# Fitting an antibody Fv to an ascorbate transporter subunit

The binder covers a surface of PTS ascorbate transporter subunit IIB from Aerococcus christensenii where both ends of the chain lie beside strands and loops, mixing charged and hydrophobic side chains. Both the complexes and the effects on binding described here are computed, not measured.

Target sequence: MLKIVAACGNGMGSSLMVKLKIESVCQEMGIDAHIDHMSIGDAKNVYRNYDIIICSQALLHNFSQLENIKVIGLRNLLSTEEIKEKFIENDIK

Starting design: VH: EVQLQESGPSLVKPSQTLSLTCSVTGDSIRRGEWNWIRKFPGNKLEYMGYISYNGETSYNPSLESRISITRDTSKNQYYLQLNSVTTEDTATYFCARLARLSRDGYWGQGTTLTVSS VL: QAVVTQESALTTSPGETVTLTCRSSTGAVTDNFYTNWVQEKPDHLFTGLIGGKNRRLPGVPARFSGSLIGDKAALTITGAQTEDEAIYFCALLYSKRWVFGGGTKLTVL

Folding the sequences together gives this model.
């Protein structure tokens, strides 16, 4: 089971919506995954528990020094089409 | 069905550069990570490095001064170059996918390369 | 530098359950490690068996399973068959590179 975290810069509920979109894409693509959401700071502290970090493309560099983790940046965090495209590109199956 | 096939010379002289090609069919090298692995006489495997879908590379530190992995996405091929070879580089060379985020674990048939004067 | 250690040889019989292990020199193999188990048969025929976090790869017989046992990664063959006679390698992912073990020669008699 893949472990995915949606990391957002603001904690005003947007990360939950991103989590729900990622869950929807995983269900559609048949990917067995567990999805969490949290702040960027929290994600950096616990990233070793995860396979994939998903965040805004503008915030990607916050994770540039992390090892053994795939970091995916999205232009539109709520776009299922963009999430699918990034999953295909990064060979997430 | 995905297939990986190694090609290149079977004999290289010491101090020369080894150059190998991996031809990929049934999948696109524009996604995932694409590896080179070699097997020495005596059955020891050594991971050499990869090239990723965006052209990013990672090399085994023991080879970093001599190794280069490149690709041509229009031909769906990726390449291994190893400079300044010695007889200790005699091995069977494999291109491969190793499963991590996907369940793709595909190996080529291997190509044996001998370094000899 | 990380070293991955496997049994050099194991012998089993058809129908028996056999377990091969894969140890990291850096400490326990935890559930945060990515692993690969591959089978080598004559003429350099490599087949991926288990990958990622102990996921069976497509087309691999159900008798092959990956797990963590104690502080090691493990490959279990439940009901070994004569065609399972081969060399089995494990690999662990360290900092964007894989490190292979020395391989286990499995004999099935």
């Amino acid at each position: 089971m893949l472990k995915i975290v949606a990391a957002c810069g603001n904690g005003m509920g947007s990360s939950l919506m991103v989590k729900l979109k990622i869950e929807s894409v995983c269900q559609e693509m048949g990917i067995d995954a567990h999805i969490d959401h949290m702040s960027i700071g929290d994600a950096k502290n616990v990233y070793r528990n995860y396979d994939i970090i998903i965040c805004s493309q503008a915030l990607l560099h916050n994770f540039s020094q992390l090892e053994n983790i795939k970091v995916i940046g999205l232009r539109n965090l709520l776009s299922t089409e963009e999430i699918k495209e990034k999953f295909i590109e990064n060979d997430i199956k | 069905e995905v297939q990986l096939q190694e090609s290149g010379p079977s004999l290289v002289k010491p101090s020369q550069t080894l150059s190998l090609t991996c031809s990929v069919t049934g999948d696109s090298i524009r996604r995932g990570e694409w590896n080179w692995i070699r097997k020495f006489p005596g059955n020891k495997l050594e991971y050499m490095g990869y090239i990723s879908y965006n052209g990013e590379t990672s090399y085994n530190p023991s080879l970093e001064s001599r190794i280069s992995i490149t690709r041509d996405t229009s031909k769906n091929q990726y390449y291994l170059q190893l400079n300044s070879v010695t007889t200790e580089d005699t091995a069977t060379y494999f291109c491969a996918r190793l499963a991590r985020l996907s369940r793709d674990g595909y190996w080529g048939q291997g190509t044996t390369l001998t370094v000899s004067s | 530098q990380a070293v991955v250690t496997q049994e050099s040889a194991l012998t089993t019989s058809p129908g028996e359950t056999v377990t091969l292990t894969c140890r990291s020199s850096t400490g326990a193999v935890t559930d945060n490690f990515y692993t690969n188990w591959v089978q080598e048969k004559p003429d350099h025929l490599f087949t991926g068996l288990i990958g990622g976090k102990n996921r069976r790869l497509p087309g691999v017989p159900a008798r092959f399973s990956g797990s963590l046992i104690g502080d090691k990664a493990a490959l279990t063959i439940t009901g070994a068959q004569t065609e399972d006679e081969a060399i089995y390698f494990c690999a662990l992912l360290y900092s964007k590179r894989w490190v292979f073990g020395g391989g286990t020669k499995l004999t099935v008699l």

Binder residues are marked VH or VL and numbered sequentially along each chain; unmarked residues belong to the target. Each step is compared with the working design, the best one so far.

## 1. What does VL Ser95 to Asn do?

This CDR-L3 serine hydrogen-bonds to Glu67.

Result: The swap is predicted to strengthen binding and enters the working design. The asparagine loses that bond and only grazes Asn68, so the contacts do not explain the gain.

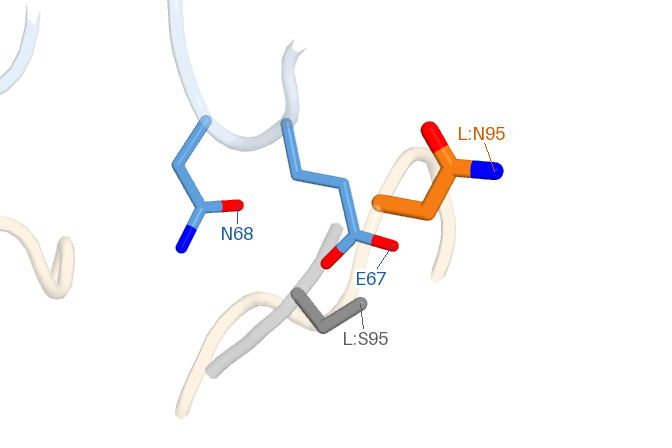
VL Ser95 to Asn near Glu67 and Asn68, with the old side chain gray, the new one orange and target residues blue. The close-ups each come from a single predicted structure, whose polar contacts are dashed; the text counts only contacts that most of the models share.

## 2. How do VH Ser102 to Asn and VL Lys53 to Met fare?

The CDR-H3 serine hydrogen-bonds to Asp91 and rests against it and Lys93. The CDR-L2 lysine forms a salt bridge with Asp51.

Result: Predicted affinity falls sharply, and both swaps are dropped. No reliable complex emerges. Methionine cannot pair with a carboxylate and asparagine may crowd the serine's site, but either could be responsible.

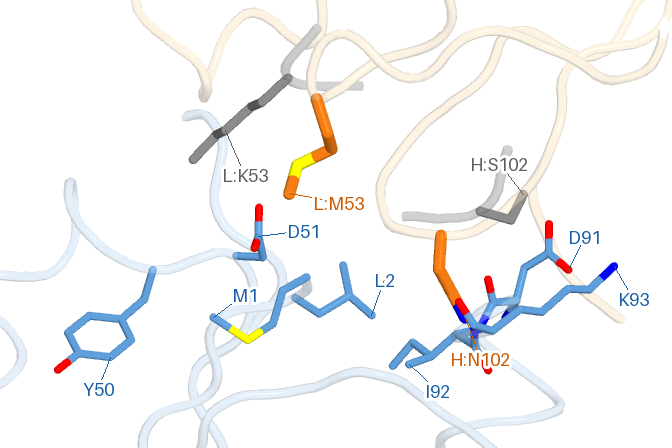
VH Ser102 to Asn and VL Lys53 to Met, overlaid on the earlier pose near Asp51, Asp91 and Lys93.

## 3. What about VH Leu101 to Val, VL Asn32 to Gly and VL Leu93 to Trp?

VH Leu101, in CDR-H3, lies against Ile52, Lys70 and Ile92. VL Asn32, in CDR-L1, skims Arg48 and Asn68, while VL Leu93, in CDR-L3, just reaches Asn68.

Result: The trio is predicted to bind far better and is carried forward. Valine and glycine retain their predecessors' contacts. Tryptophan settles against Asn68, and its backbone and that of VL Tyr34 both hydrogen-bond to this residue, although VH Ser102 loses its bond to Asp91. A closer fit around Asn68 may be the reason, but no swap can be credited alone.

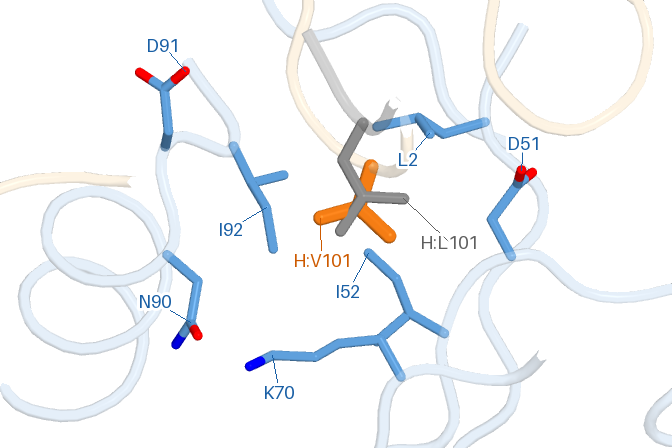
VH Leu101 to Val among Ile52, Lys70 and Ile92.

## 4. What follows from VH Gly32 to Leu and VL Tyr34 to Trp?

The CDR-H1 glycine shares a backbone-to-backbone hydrogen bond with Glu89. The CDR-L1 tyrosine bonds to the backbones of Asp51 and Lys70, touches Asn68 and Ile69, and binds Asn68 through its own backbone.

Result: The calculation strongly disfavors the pair, which is discarded. The binder cannot be placed with confidence. Both swaps add bulk where the partners meet closely, so crowding at either site is plausible.

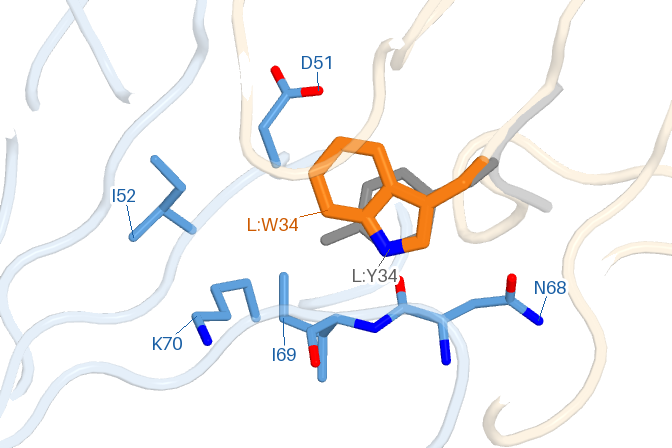
VL Tyr34 to Trp, superimposed on the earlier pose beside Asp51, Asn68, Ile69 and Lys70.

## 5. How does VL Asn95 to Tyr compare?

In the working design, this asparagine makes only glancing contact with Glu67.

Result: Predicted affinity falls, so asparagine stays. Tyrosine leans on Glu67, but VL Tyr34 and VL Trp93 lose their backbone bonds to Asn68. The ring may gain its own contact by displacing more useful neighbours.

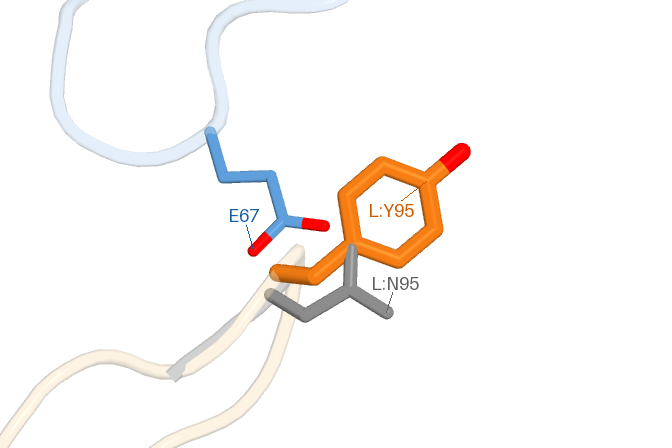
VL Asn95 to Tyr beside Glu67.

## 6. What is the effect of VH Tyr53 to Ile?

This CDR-H2 tyrosine lies across Glu89 and Asn90.

Result: The swap is predicted to weaken binding greatly and is set aside. Isoleucine reaches only Glu89, and VH Val101 loses touch with Ile92. A short, branched hydrocarbon probably suits this polar helix end less than a long ring with a hydroxyl.

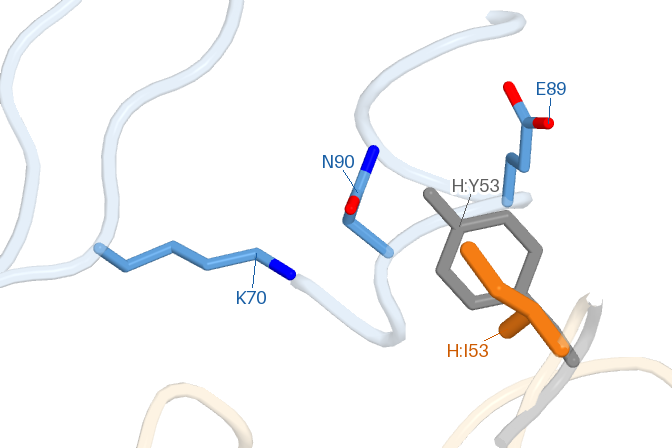
VH Tyr53 to Ile near Glu89 and Asn90.

## 7. What happens with VH Ser102 to Thr?

The serine now sits against Asp91 without a hydrogen bond.

Result: Serine is retained, as the variant is predicted to bind much worse. Threonine only brushes Asp91 and Lys93, and VL Trp93 loses its hold on Asn68. Even one extra methyl group may shift how the whole Fv sits.

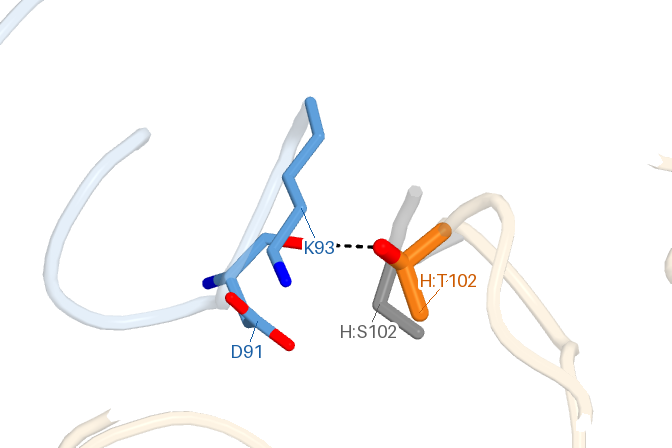
VH Ser102 to Thr near Asp91 and Lys93.

## 8. What do VL Thr30 to Ala and VL Tyr34 to Phe do?

In CDR-L1, the threonine has no lasting target contact. The tyrosine still engages Asn68, Ile69 and the backbones of Asp51 and Lys70.

Result: Predicted affinity rises, and both swaps join the working design. Alanine makes no steady contact either. Phenylalanine gives up the hydroxyl's bonds but keeps the Asn68 and Ile69 contacts. VH Val101 gains Asp51, and the VL Asn95 backbone bonds to Glu67. The ring seems to matter more than its hydroxyl, though the swaps' contributions cannot be separated.

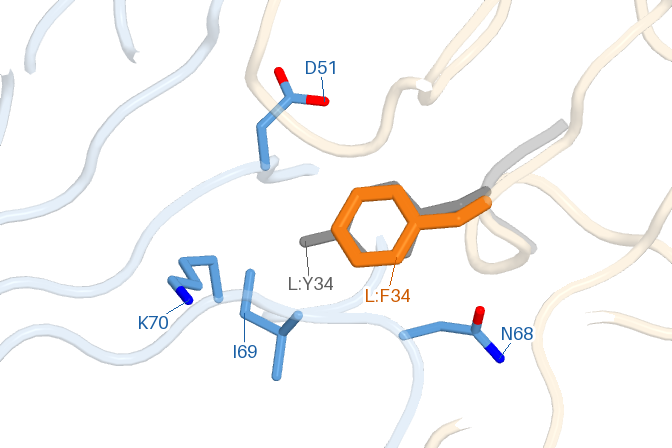
VL Tyr34 to Phe among Asp51, Asn68, Ile69 and Lys70.

## 9. How do VL Phe34 to Tyr and VL Leu57 to Phe compare?

The phenylalanine rests on Asn68 and Ile69, with a backbone bond to Asn68. The CDR-L2 leucine has no consistent target contact.

Result: Predicted binding is about the same, and the working design stands. Tyrosine recovers its bonds to the Asp51 and Lys70 backbones, while VL Phe57 finds no steady partner. VL Asp31 gains a salt bridge with Arg48 as VH Asp104 loses one with Lys93, so gains and losses may cancel.

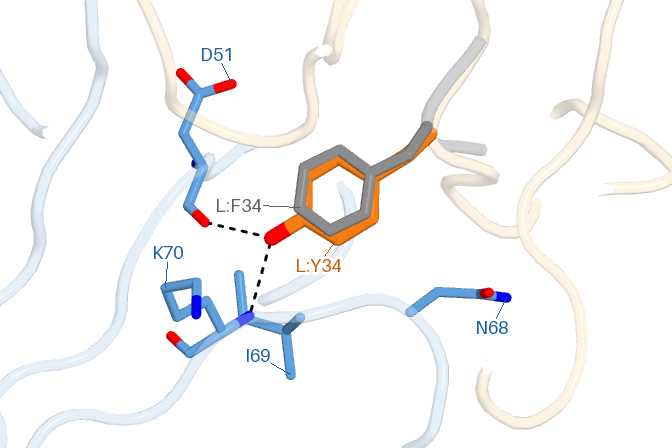
VL Phe34 to Tyr beside Asp51, Asn68, Ile69 and Lys70.

## 10. What comes of VH Arg97 to Trp and VL Arg55 to Phe?

The CDR-H3 arginine forms a salt bridge with Asp91. The CDR-L2 arginine forms one with Asp51 and lies along Met1 and Leu2.

Result: Together they are predicted to weaken binding severely, and neither is kept. Tryptophan touches and hydrogen-bonds to Asp91, but phenylalanine merely grazes Leu2, and VH Val101 loses Asp51, Ile52 and Ile92. Leaving two aspartates without these positive partners is a likely cause.

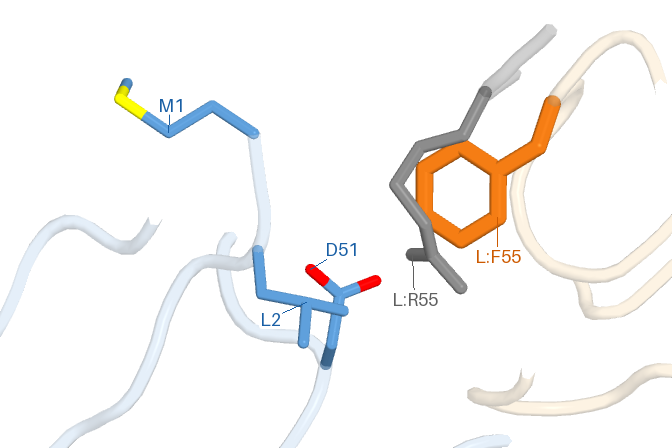
VL Arg55 to Phe near Met1, Leu2 and Asp51.

## 11. What about VL Phe34 to Tyr with VL Asn54 to Gly?

The phenylalanine contacts Asn68 and Ile69; the CDR-L2 asparagine has no steady target partner.

Result: This pair is disfavored by the calculation and left behind. Tyrosine again bonds to the Asp51 and Lys70 backbones, and glycine makes no lasting contact. VH Val101 loses Asp51, and VH Asp104 its salt bridge with Lys93. Since tyrosine was part of a neutral pair in step 9, glycine may be loosening CDR-L2, though it is not tested alone.

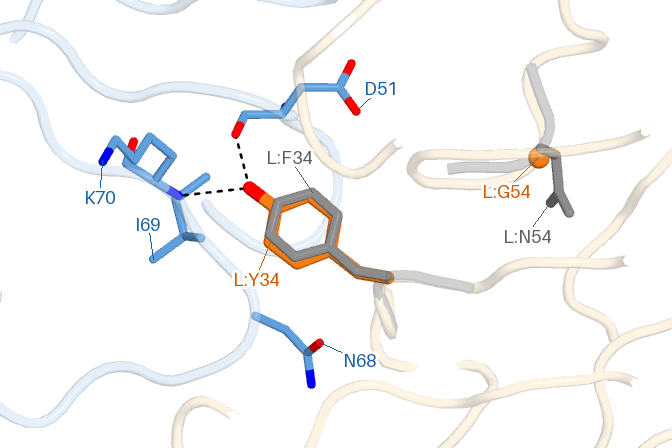
VL Phe34 to Tyr and VL Asn54 to Gly, with Asp51, Asn68, Ile69 and Lys70.

## 12. How do VH Tyr53 to Phe, VL Gly32 to Ser and VL Arg55 to Ser fare?

The tyrosine now touches and hydrogen-bonds to Glu89. The glycine skims Arg48 and Asn68, and the arginine contacts Met1, Leu2 and Asp51.

Result: Predicted affinity drops steeply, and the working design is unchanged. The modelled arrangement is too uncertain to read. Removing both a hydroxyl that binds Glu89 and a charge that binds Asp51 could explain the loss, but the three effects are entangled.

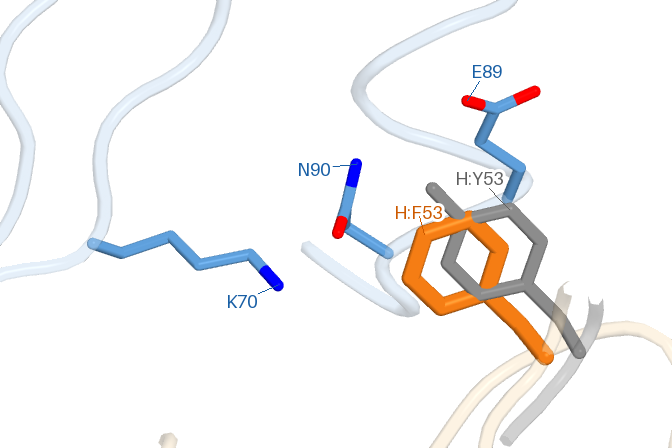
VH Tyr53 to Phe, laid over the earlier pose near Glu89 and Asn90.

## 13. What follows from VH Gly32 to Leu, VH Val101 to Trp and VL Gly32 to Pro?

VH Gly32 bonds to the Glu89 backbone, VH Val101 nestles among Asp51, Ile52, Lys70 and Ile92, and VL Gly32 lightly touches Arg48 and Asn68.

Result: The combination is predicted to bind far worse and is dropped. No dependable structure of the complex results. Leucine and tryptophan may overfill close-fitting sites, and proline restricts the backbone; any of these could be to blame.

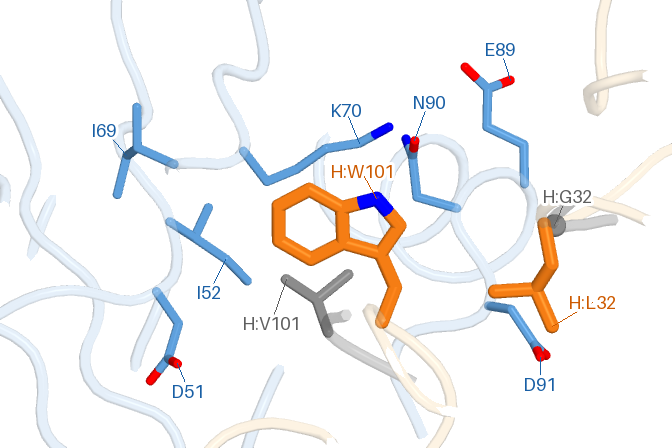
VH Val101 to Trp and VH Gly32 to Leu, overlaid on the earlier pose near Asp51, Ile52, Lys70 and Glu89.

## 14. What does VH Arg103 to Tyr do?

This CDR-H3 arginine hydrogen-bonds to the backbone of Lys93, the target's last residue.

Result: The calculation heavily disfavors the swap, so arginine remains. Tyrosine bonds instead to the backbones of Met1 and Leu2, and VH Arg97 ends up near the like-charged Lys93. A positive side chain may better suit the chain's end, with its free carboxylate.

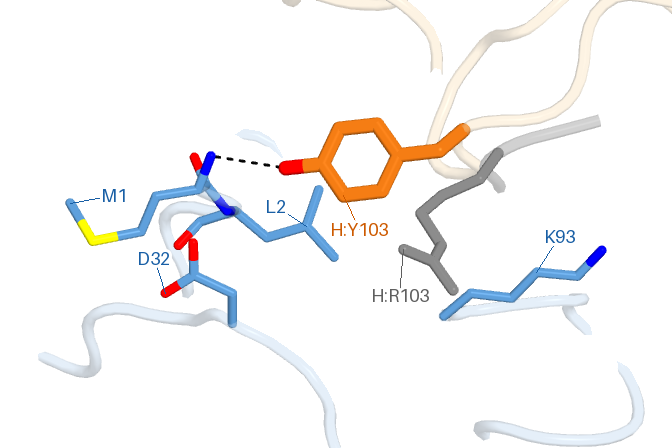
VH Arg103 to Tyr near Met1, Leu2 and Lys93.

## 15. What happens with VH Arg31 to Leu?

This CDR-H1 arginine rests against Ile88.

Result: Leucine is predicted to weaken binding and is not adopted. It touches both Ile88 and Glu89, so lost contact is not the explanation. Arginine's charge may be more welcome beside the acidic Glu89.

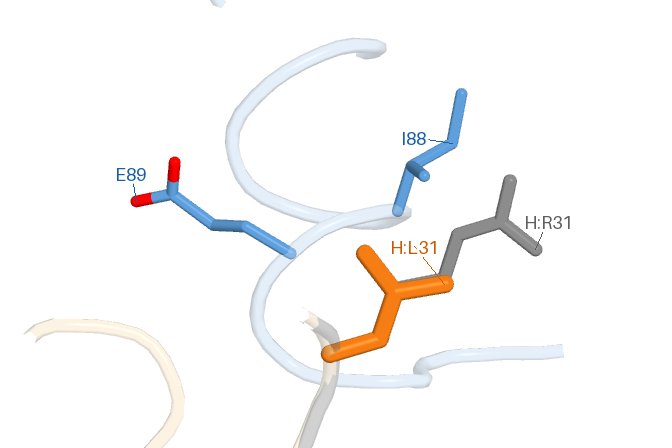
VH Arg31 to Leu beside Ile88 and Glu89.

## 16. What is the effect of VH Val101 to Phe and VL Phe33 to Leu?

The valine contacts Asp51, Ile52, Lys70 and Ile92. The CDR-L1 phenylalanine lies against Asn68.

Result: Predicted affinity falls a long way, and neither swap is kept. VH Phe101 retains Lys70 and Ile92 but trades Asp51 and Ile52 for Asn90. VL Leu33 still touches Asn68, while VL Asn95 loses its bond to Glu67. The ring may be too large for valine's niche, although the leucine could also contribute.

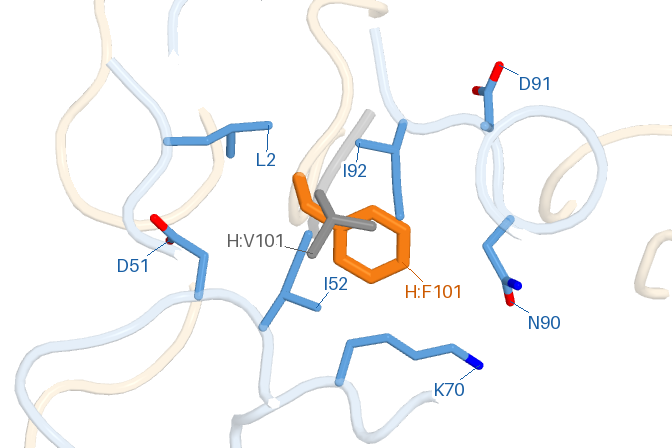
VH Val101 to Phe near Asp51, Ile52, Lys70, Asn90 and Ile92.

## What does this target want from a binder?

The best design comes from step 8 and is predicted to bind far better than the start, with a confidently modelled interface. It carries VH Leu101 to Val and, in VL, Thr30 to Ala, Asn32 to Gly, Tyr34 to Phe, Leu93 to Trp and Ser95 to Asn.

Final design: VH: EVQLQESGPSLVKPSQTLSLTCSVTGDSIRRGEWNWIRKFPGNKLEYMGYISYNGETSYNPSLESRISITRDTSKNQYYLQLNSVTTEDTATYFCARLARVSRDGYWGQGTTLTVSS VL: QAVVTQESALTTSPGETVTLTCRSSTGAVADGFFTNWVQEKPDHLFTGLIGGKNRRLPGVPARFSGSLIGDKAALTITGAQTEDEAIYFCALWYNKRWVFGGGTKLTVL

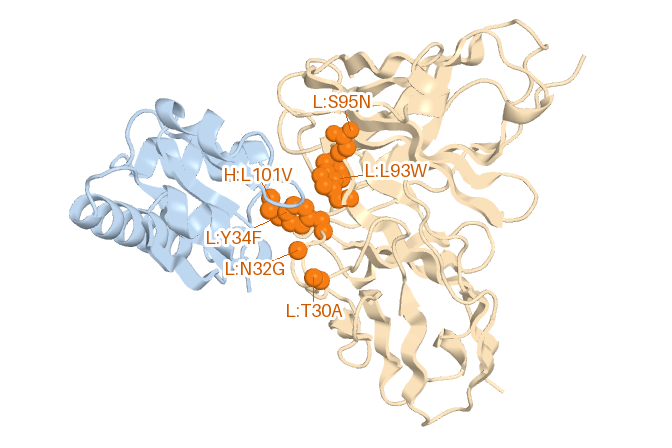
The whole final complex, with the target pale blue, the binder pale orange and side chains that differ from the start as orange spheres.

The predictions favor a compact hydrophobic side chain at VH 101, against Ile52, Lys70 and Ile92. Around Asn68, they favor aromatic rings at VL 33, 34 and 93, with backbone hydrogen bonds from the latter two; a hydroxyl at VL 34 appears optional.

They also favor polar partners around this patch: VH Arg97 for Asp91, VL Arg55 for Asp51, VH Arg103 for the Lys93 backbone and VH Tyr53 for Glu89. VH Arg31 is preferred to leucine, and VL Lys53 bonds to the backbones of Arg48, Tyr50 and Asn68 in the final model.

They disfavor removing these positive charges and adding bulk at VH 32, VH 101, VH 102 or, beyond asparagine, VL 95. The single swaps at VH 31, 53, 102 and 103 and VL 95 give the firmest evidence; the other preferences are inferred from swaps made together.